Designing a nanobody against a bacterial response regulatory domain

A binder to this bacterial response regulatory domain-containing protein faces a mixed surface: nonpolar helix side chains and prolines lie beside a cluster of acidic residues. Burying nonpolar groups is generally favorable, but burying a charge without a partner is costly. All structures and effects here came from computational prediction, with nothing measured in the laboratory.

Target sequence: METSPKSILIIDDEEAIVLLLTTIFGLYGYTSHSCTQPLHAFRMAEELKPDLIILDIAMPEKDGYEICVELKASPSTRNIPIIMLTALALNQDRRKGLEAGADGFVFKPFDPQVVMAEIGRLLS

Starting nanobody: EVQLVESGGGLVQPGGSLRLSCTTSTSIDDIDLFGWYRQAPGKQRELVASILNNGLSDYADSMKGRFTISRDNARNTVFLEMNNLTTEDTAVYYCNAISLRGGAKAKSYWGQGTQVTVSS

Modelled complex:
């Protein structure tokens, strides 16, 4: 019996990041979906039930910390691993992400191998 | 600032071939993802092919087997080889480059496009 490919939901309002990550994930055998409207992120995660979420921090209207808190508060989505994307390497951003419930972090600019290693860690 | 210049478009008969080039104004090593897109009159722009800085490439399903994306780092150029063309391949073809260098946001750059016309 063949297993289905793991699915990844990308929550990022930047088309360029979505395109880059979609390409990376597809080349490594994942199915991906994207949400460019932060206010719709929770519902989309609930409907899709992805195996992992990539979540950008700095977005208009609703930042990634707020979305992470919502996802981790709901029984339908709390068990989905969340990797946050950040351009900042400051310890305060890590602390805020951990307090919101994030499972991993990737800093920009990133190498495809770094992103894939973190995904592999969380899906193992 | 990255500038992209496409070339190689033109008129070709069905079954013919063309090779598109996209040359960057900066080192190609500063670009994380190159893509070729196309837009036919009255249609939405669609992805044709993409290539990562490590050489891994992907294609839209309808392009597999007919189109090849490649890069020549020494010449700062990305190519799209198009074979067995049909009238449905008629479109303006655009080069896209995405760079994560320089901070919190990705930078996306587009060329001006090159016309490909497949007609008997």
């Amino acid at each position: 019996m063949e297993t289905s490919p793991k699915s990844i939901l990308i929550i990022d309002d930047e088309e360029a990041i979505v395109l880059l990550l979609t390409t990376i994930f597809g080349l490594y055998g994942y199915t991906s979906h994207s949400c460019t409207q932060p206010l719709h992120a929770f519902r989309m995660a609930e409907e899709l039930k992805p195996d992992l979420i990539i979540l950008d921090i700095a977005m208009p209207e609703k930042d990634g910390y707020e979305i992470c808190v919502e996802l981790k508060a709901s029984p339908s989505t709390r068990n989905i691993p969340i990797i946050m994307l950040t351009a900042l390497a400051l310890n305060q951003d890590r602390r805020k992400g951990l307090e919101a419930g994030a499972d991993g972090f990737v800093f920009k600019p990133f190498d495809p191998q770094v992103v894939m290693a973190e995904i592999g860690r969380l899906l193992s | 600032e990255v500038q992209l210049v496409e070339s190689g478009g033109g008129l070709v008969q069905p079954g013919g071939s063309l090779r598109l080039s996209c040359t960057t104004s900066t080192s190609i090593d500063d670009i994380d993802l190159f893509g070729w897109y196309r837009q036919a009159p009255g249609k939405q722009r669609e992805l044709v092919a993409s290539i990562l800085n490590n050489g891994l490439s992907d294609y839209a399903d309808s392009m597999k087997g007919r189109f090849t994306i490649s890069r020549d780092n020494a010449r700062n150029t990305v190519f799209l080889e198009m074979n067995n063309l049909t009238t449905e391949d008629t479109a303006v073809y655009y080069c896209n480059a995405i760079s994560l260098r320089g901070g919190a946001k990705a930078k996306s750059y587009w060329g001006q496009g090159t016309q490909v016309t497949v007609s008997s």

Numbering runs sequentially along each chain rather than following an antibody scheme. Mutations are always in the binder, and each mutant was compared with the parent, the best design up to that point. The starting nanobody could not be placed reliably on the target.

1. Versus the parent, the L52M, N54V mutant was probably the weaker binder. In CDR2, a branched leucine became a flexible methionine and a polar asparagine became valine. Neither design had a dependable binding mode, so contacts could not explain the difference. The parent was kept.

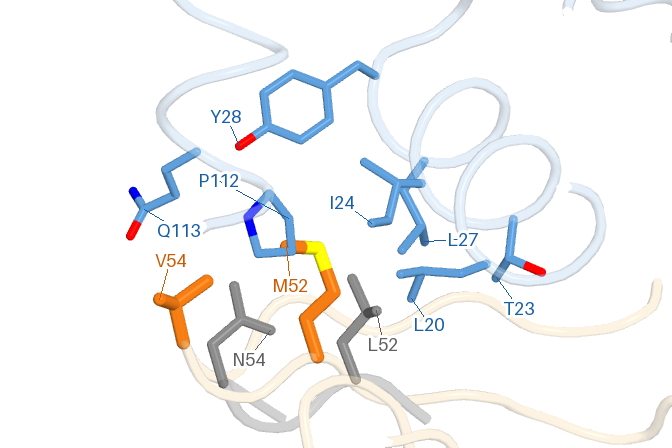
L52M and N54V near target L20, T23, I24, L27 and Y28, with old side chains gray, new ones orange and target residues blue. Dashes in these pictures mark polar contacts in a single prediction; the text follows the consensus of the predictions, so the two can differ.

2. I'd call S57Y with D58N neutral for predicted binding. Adding an aromatic ring and removing a negative charge in CDR2 left the nanobody's position just as uncertain, and neither mutation was retained.

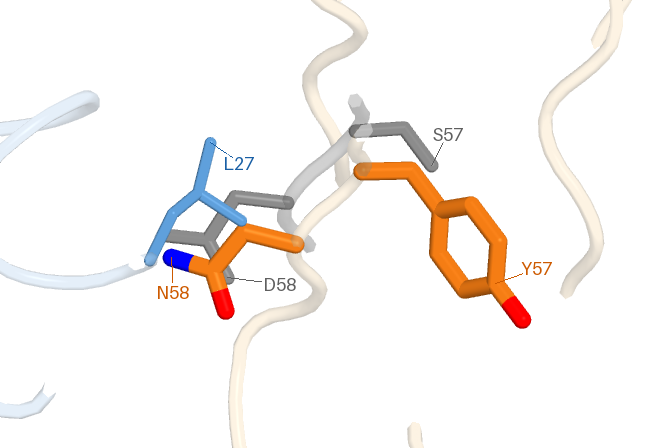
S57Y and D58N, shown with target L27.

3. Next to the parent, the L33T, A104Y mutant was predicted to bind worse. CDR1 lost nonpolar bulk while CDR3 gained a large ring. With the complex still ill defined, no contact could be blamed, and the starting design remained the parent.

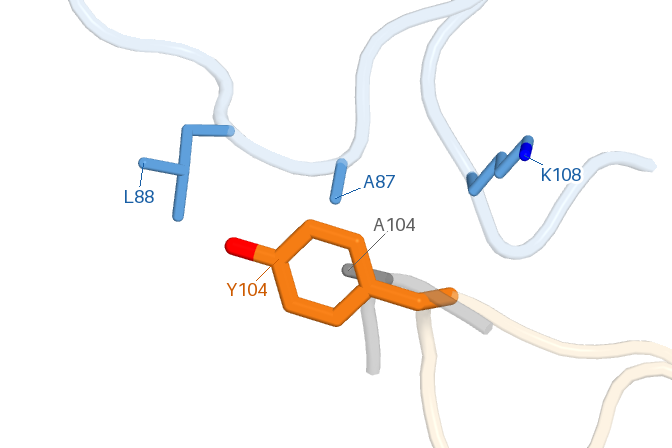
A104Y beside target A87, L88 and K108.

4. Following D32S and L100E, the modelled complex was far more stable. A defined binding mode appeared, with S32 in CDR1 resting against target L20. E100 in CDR3 lay against target L20, P109 and F110, and hydrogen-bonded to the F110 backbone. Removing an aspartate next to a nonpolar helix may have lowered the cost of shedding water, although the two mutations were not tested separately. This mutant became the parent.

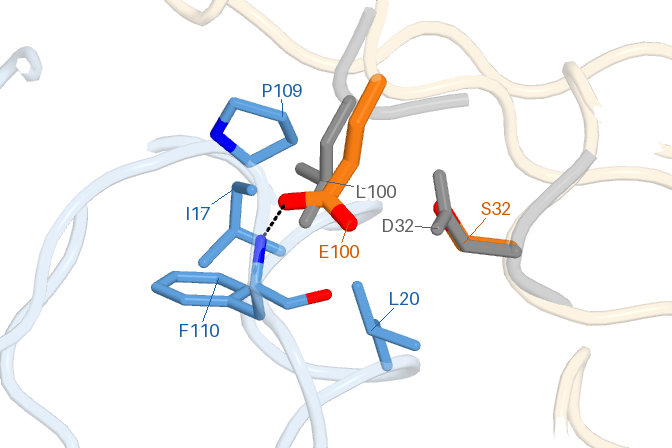
D32S and L100E with target I17, L20, P109 and F110.

5. K105R with S108L was a predicted gain for binding. In CDR3, K105 had only rested against target E14, whereas R105 also formed salt bridges with D13 and E14. Arginine's broad, charged head is well suited to spanning neighboring carboxylates. S108 had grazed target A16, and L108 grazed L19 as well, while binder I98 came to lie against target L20. Either mutation may have helped, and both were carried forward.

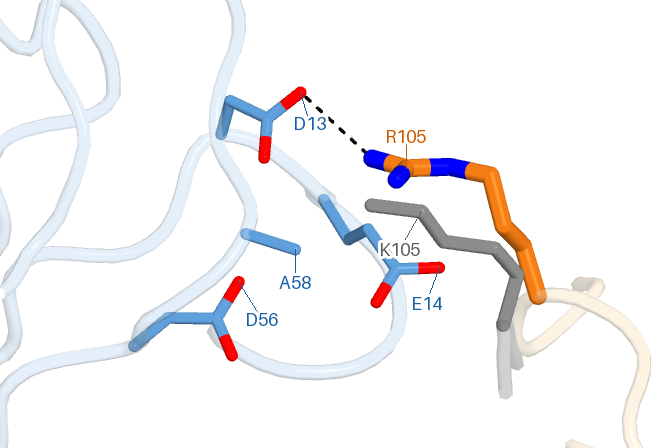
K105R with target D13, E14, D56 and A58.

6. Predicted binding after I98V and G102I was better than the parent's. In CDR3, the shorter V98 kept isoleucine's contacts with target A16 and L20 but gave up L19. G102 had made no consistent contact, whereas I102 covered target P109. Binder L108 also settled onto target A16. A closer nonpolar fit was a plausible cause, and this mutant became the parent.

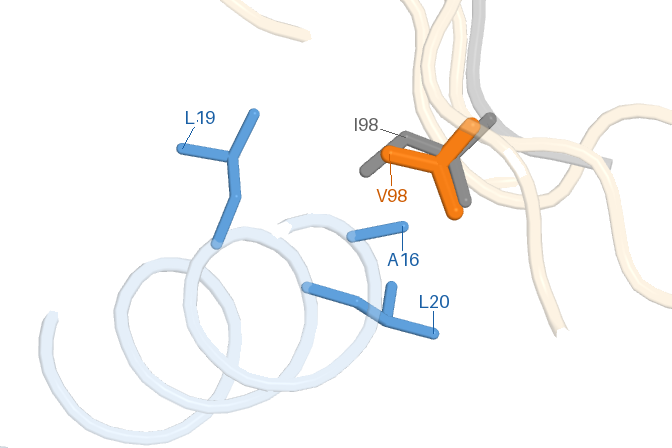
I98V beside target A16, L19 and L20.

7. Versus the parent, the D29S, D58K mutant was probably an equally good binder. Position 29 in CDR1 had no lasting target contact with either side chain. Position 58 in CDR2 leaned on target L27 before and after the charge reversal, suggesting that its charge mattered little. The parent was unchanged.

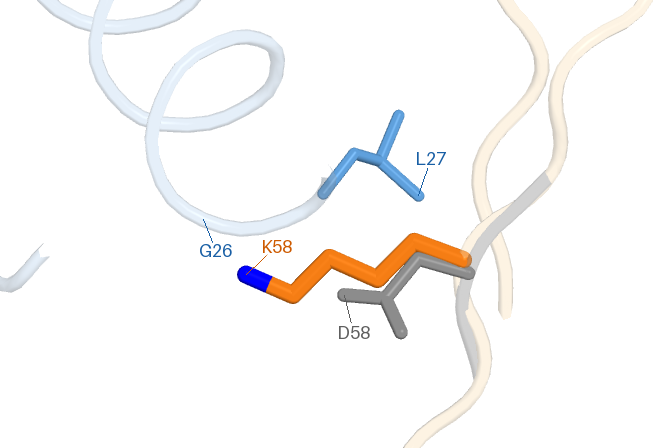
D58K with target G26 and L27.

8. I'd call L33S with L56W a heavy loser for predicted binding. L33 in CDR1 had covered target L19, L20 and T23, but serine only brushed L20. In CDR2, W56 added target L27 and Q113 to leucine's contact with Y28, and binder L52 reached target T23. These additions apparently did not repay the lost cover on the helix, though the bulky tryptophan may itself have fitted poorly. Both mutations were discarded.

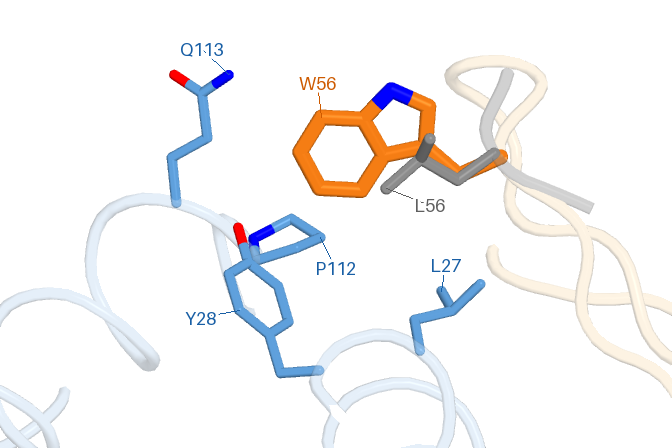
L56W among target L27, Y28, P112 and Q113.

9. Next to the parent, the L56A, R105Q mutant was expected to bind worse. Alanine lost the contact with target Y28 and only skimmed L27. Neutral Q105 gave up both salt bridges and scarcely reached target E14, and the backbone hydrogen bond from binder A106 to E14 also disappeared. Losses at either position could have accounted for the decline, and the parent was kept.

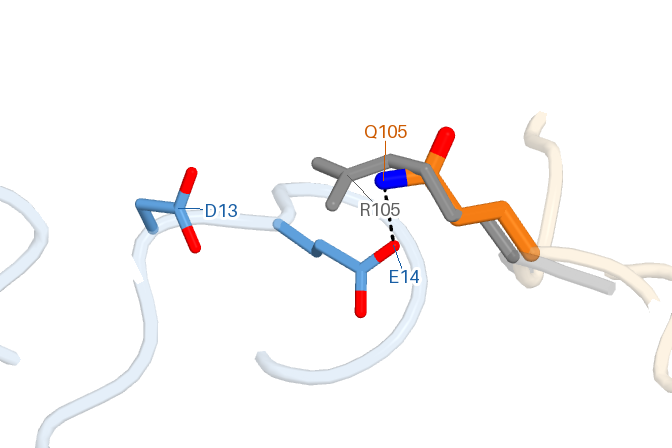
R105Q with target D13 and E14.

10. Following D58K and K107S, the modelled complex was about as stable as before. K58 again rested on target L27, while position 107 in CDR3 only grazed target A16 as either lysine or serine. That lysine's charge seemed dispensable, but neither mutation was adopted.

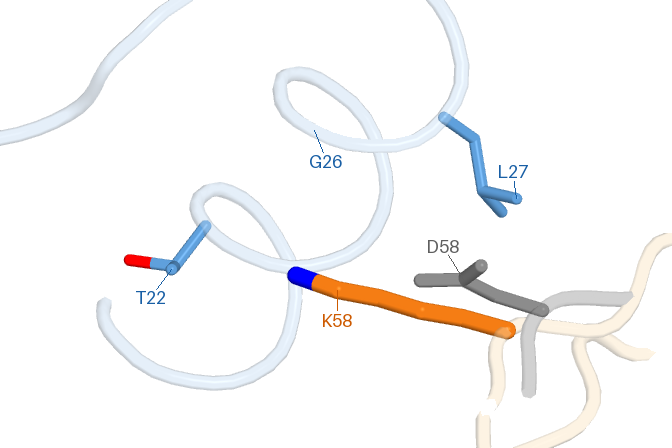
D58K near target T22, G26 and L27.

11. R105P with L108H was a large predicted loss for binding. The parent's R105 had bridged target D13 and E14, and its L108 had lain across E15, A16 and L19. The mutant could no longer be placed reliably. Proline removes the charge and restricts the backbone, while histidine puts a polar ring on a mostly nonpolar patch. Either could have unseated CDR3, and both were dropped.

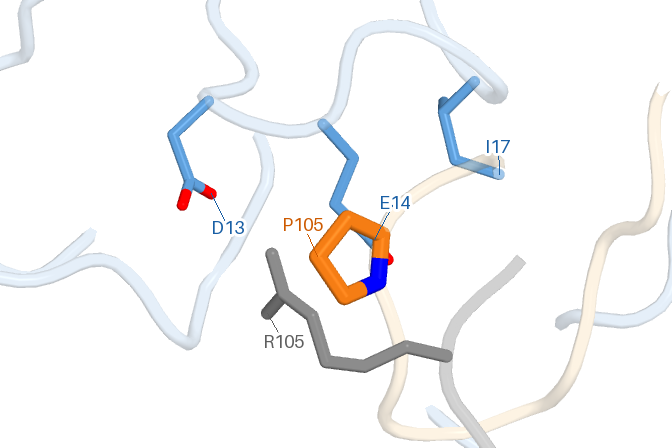
R105P laid onto the parent's pose, with target D13, E14 and I17.

12. Predicted binding after L33N and R105L was far worse than the parent's, and again no dependable binding mode remained. Asparagine offered an amide where L33 had covered target L19, L20 and T23. Leucine offered hydrocarbon where R105 had paired with D13 and E14. Each position thus seemed mismatched to its surroundings, and the parent stayed.

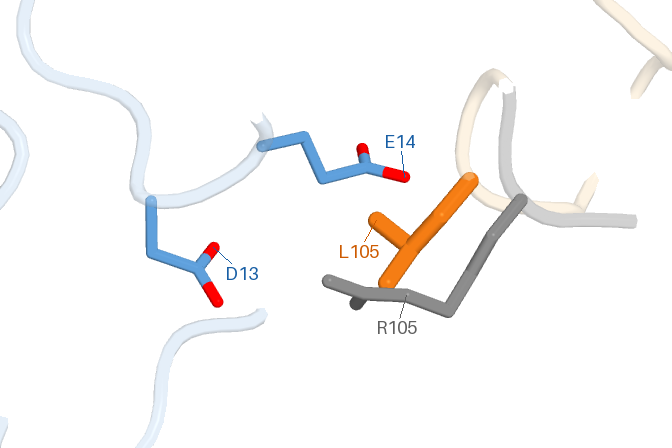
R105L overlaid on the parent's pose, beside target D13 and E14.

13. Versus the parent, the L52I, I102L mutant was probably just as good a binder. I52 kept leucine's contacts with target I24 and L27 and added P112, while L102 still covered P109. These positions appeared to tolerate different branching at the same size and polarity. The parent was retained.

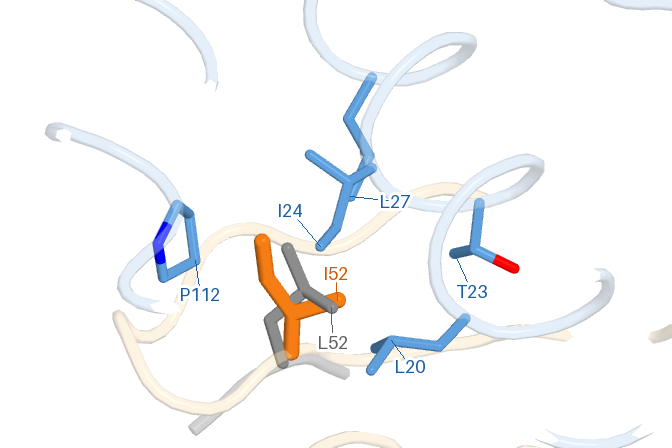
L52I with target L20, T23, I24, L27 and P112.

14. I'd call E100L with I102G neutral for predicted binding. Both mutations restored starting residues. L100 lost the hydrogen bond to the target F110 backbone but lay against L20, P109 and F110. G102 lost contact with P109, and binder N53 gained a hydrogen bond to target D111. Neither E100 nor I102 was therefore essential in this background, which hinted that D32S and I98V had contributed to the earlier gains, although the new contacts may have masked losses. The parent was kept.

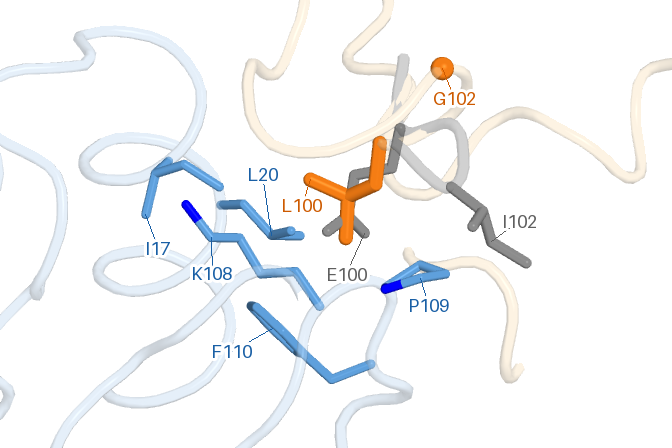
E100L and I102G with target I17, L20, K108, P109 and F110.

15. Next to the parent, the L33V, K107L mutant was predicted to bind far worse. V33 still met target L20 and T23 but no longer reached L19, while position 107 went on grazing A16. As with threonine, serine and asparagine, replacing L33 accompanied a decline, suggesting that leucine's length mattered along with its nonpolar character. K107L could not be ruled out as a cause, and neither mutation was kept.

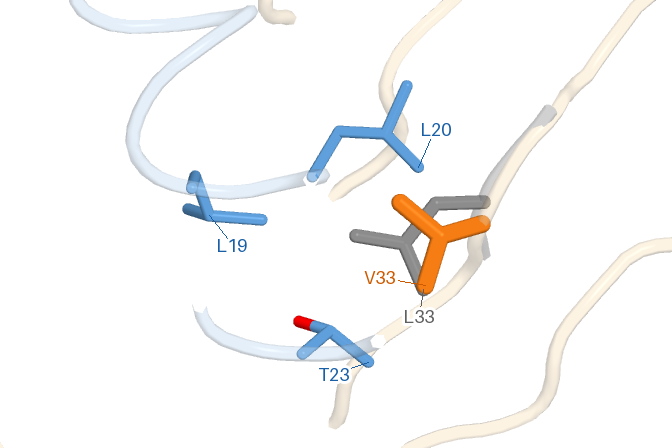
L33V against target L19, L20 and T23.

16. Following E100W and L108F, the modelled complex was far less stable and lost its defined binding mode. E100 had fitted against target L20 and P109 while bonding to the F110 backbone, and L108 had covered E15, A16 and L19. Since leucine had been tolerated at position 100, crowding by one or both rings was a likelier explanation than the lost hydrogen bond. Both mutations were rejected.

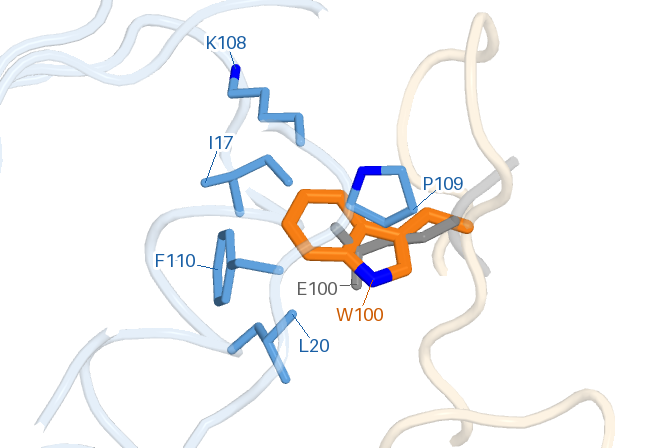
E100W with target I17, L20, K108, P109 and F110.

The best design overall was mutant 6, carrying D32S, I98V, L100E, G102I, K105R and S108L. It was predicted to bind far better than the starting nanobody, with moderate confidence in its interface.

Final nanobody: EVQLVESGGGLVQPGGSLRLSCTTSTSIDDISLFGWYRQAPGKQRELVASILNNGLSDYADSMKGRFTISRDNARNTVFLEMNNLTTEDTAVYYCNAVSERIGARAKLYWGQGTQVTVSS

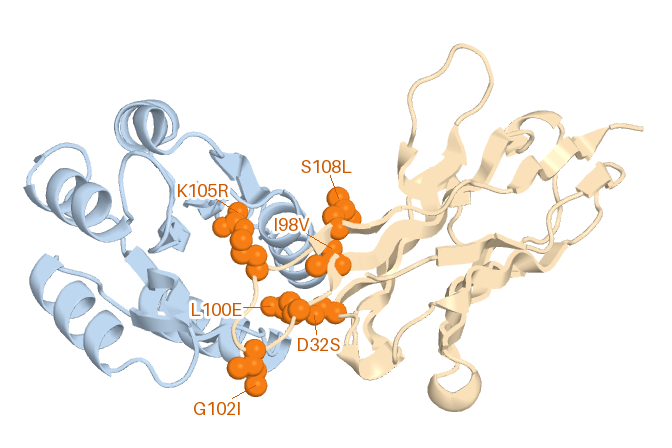
The final complex, with the target pale blue, the binder pale orange and side chains that differ from the start as orange spheres.

The predictions favored aliphatic cover along the target helix from A16 to Y28, paired with a positive charge at its acidic end. Because mutations came in pairs, each individual preference remains an inference. On the binder, L33 covered target L19, L20 and T23, with small S32 beside it, while V98 and L108 covered the region around A16. Leucine or isoleucine suited position 52, and L56 met target Y28. Arginine was favored at 105, opposite target D13 and E14, with the A106 backbone also bonding to E14. Position 100 accepted glutamate or leucine, position 102 was permissive, and charge at 29 and 58 seemed unimportant. The predictions argued against shorter or polar residues at 33, uncharged residues at 105, and large rings at 56, 100 or 108.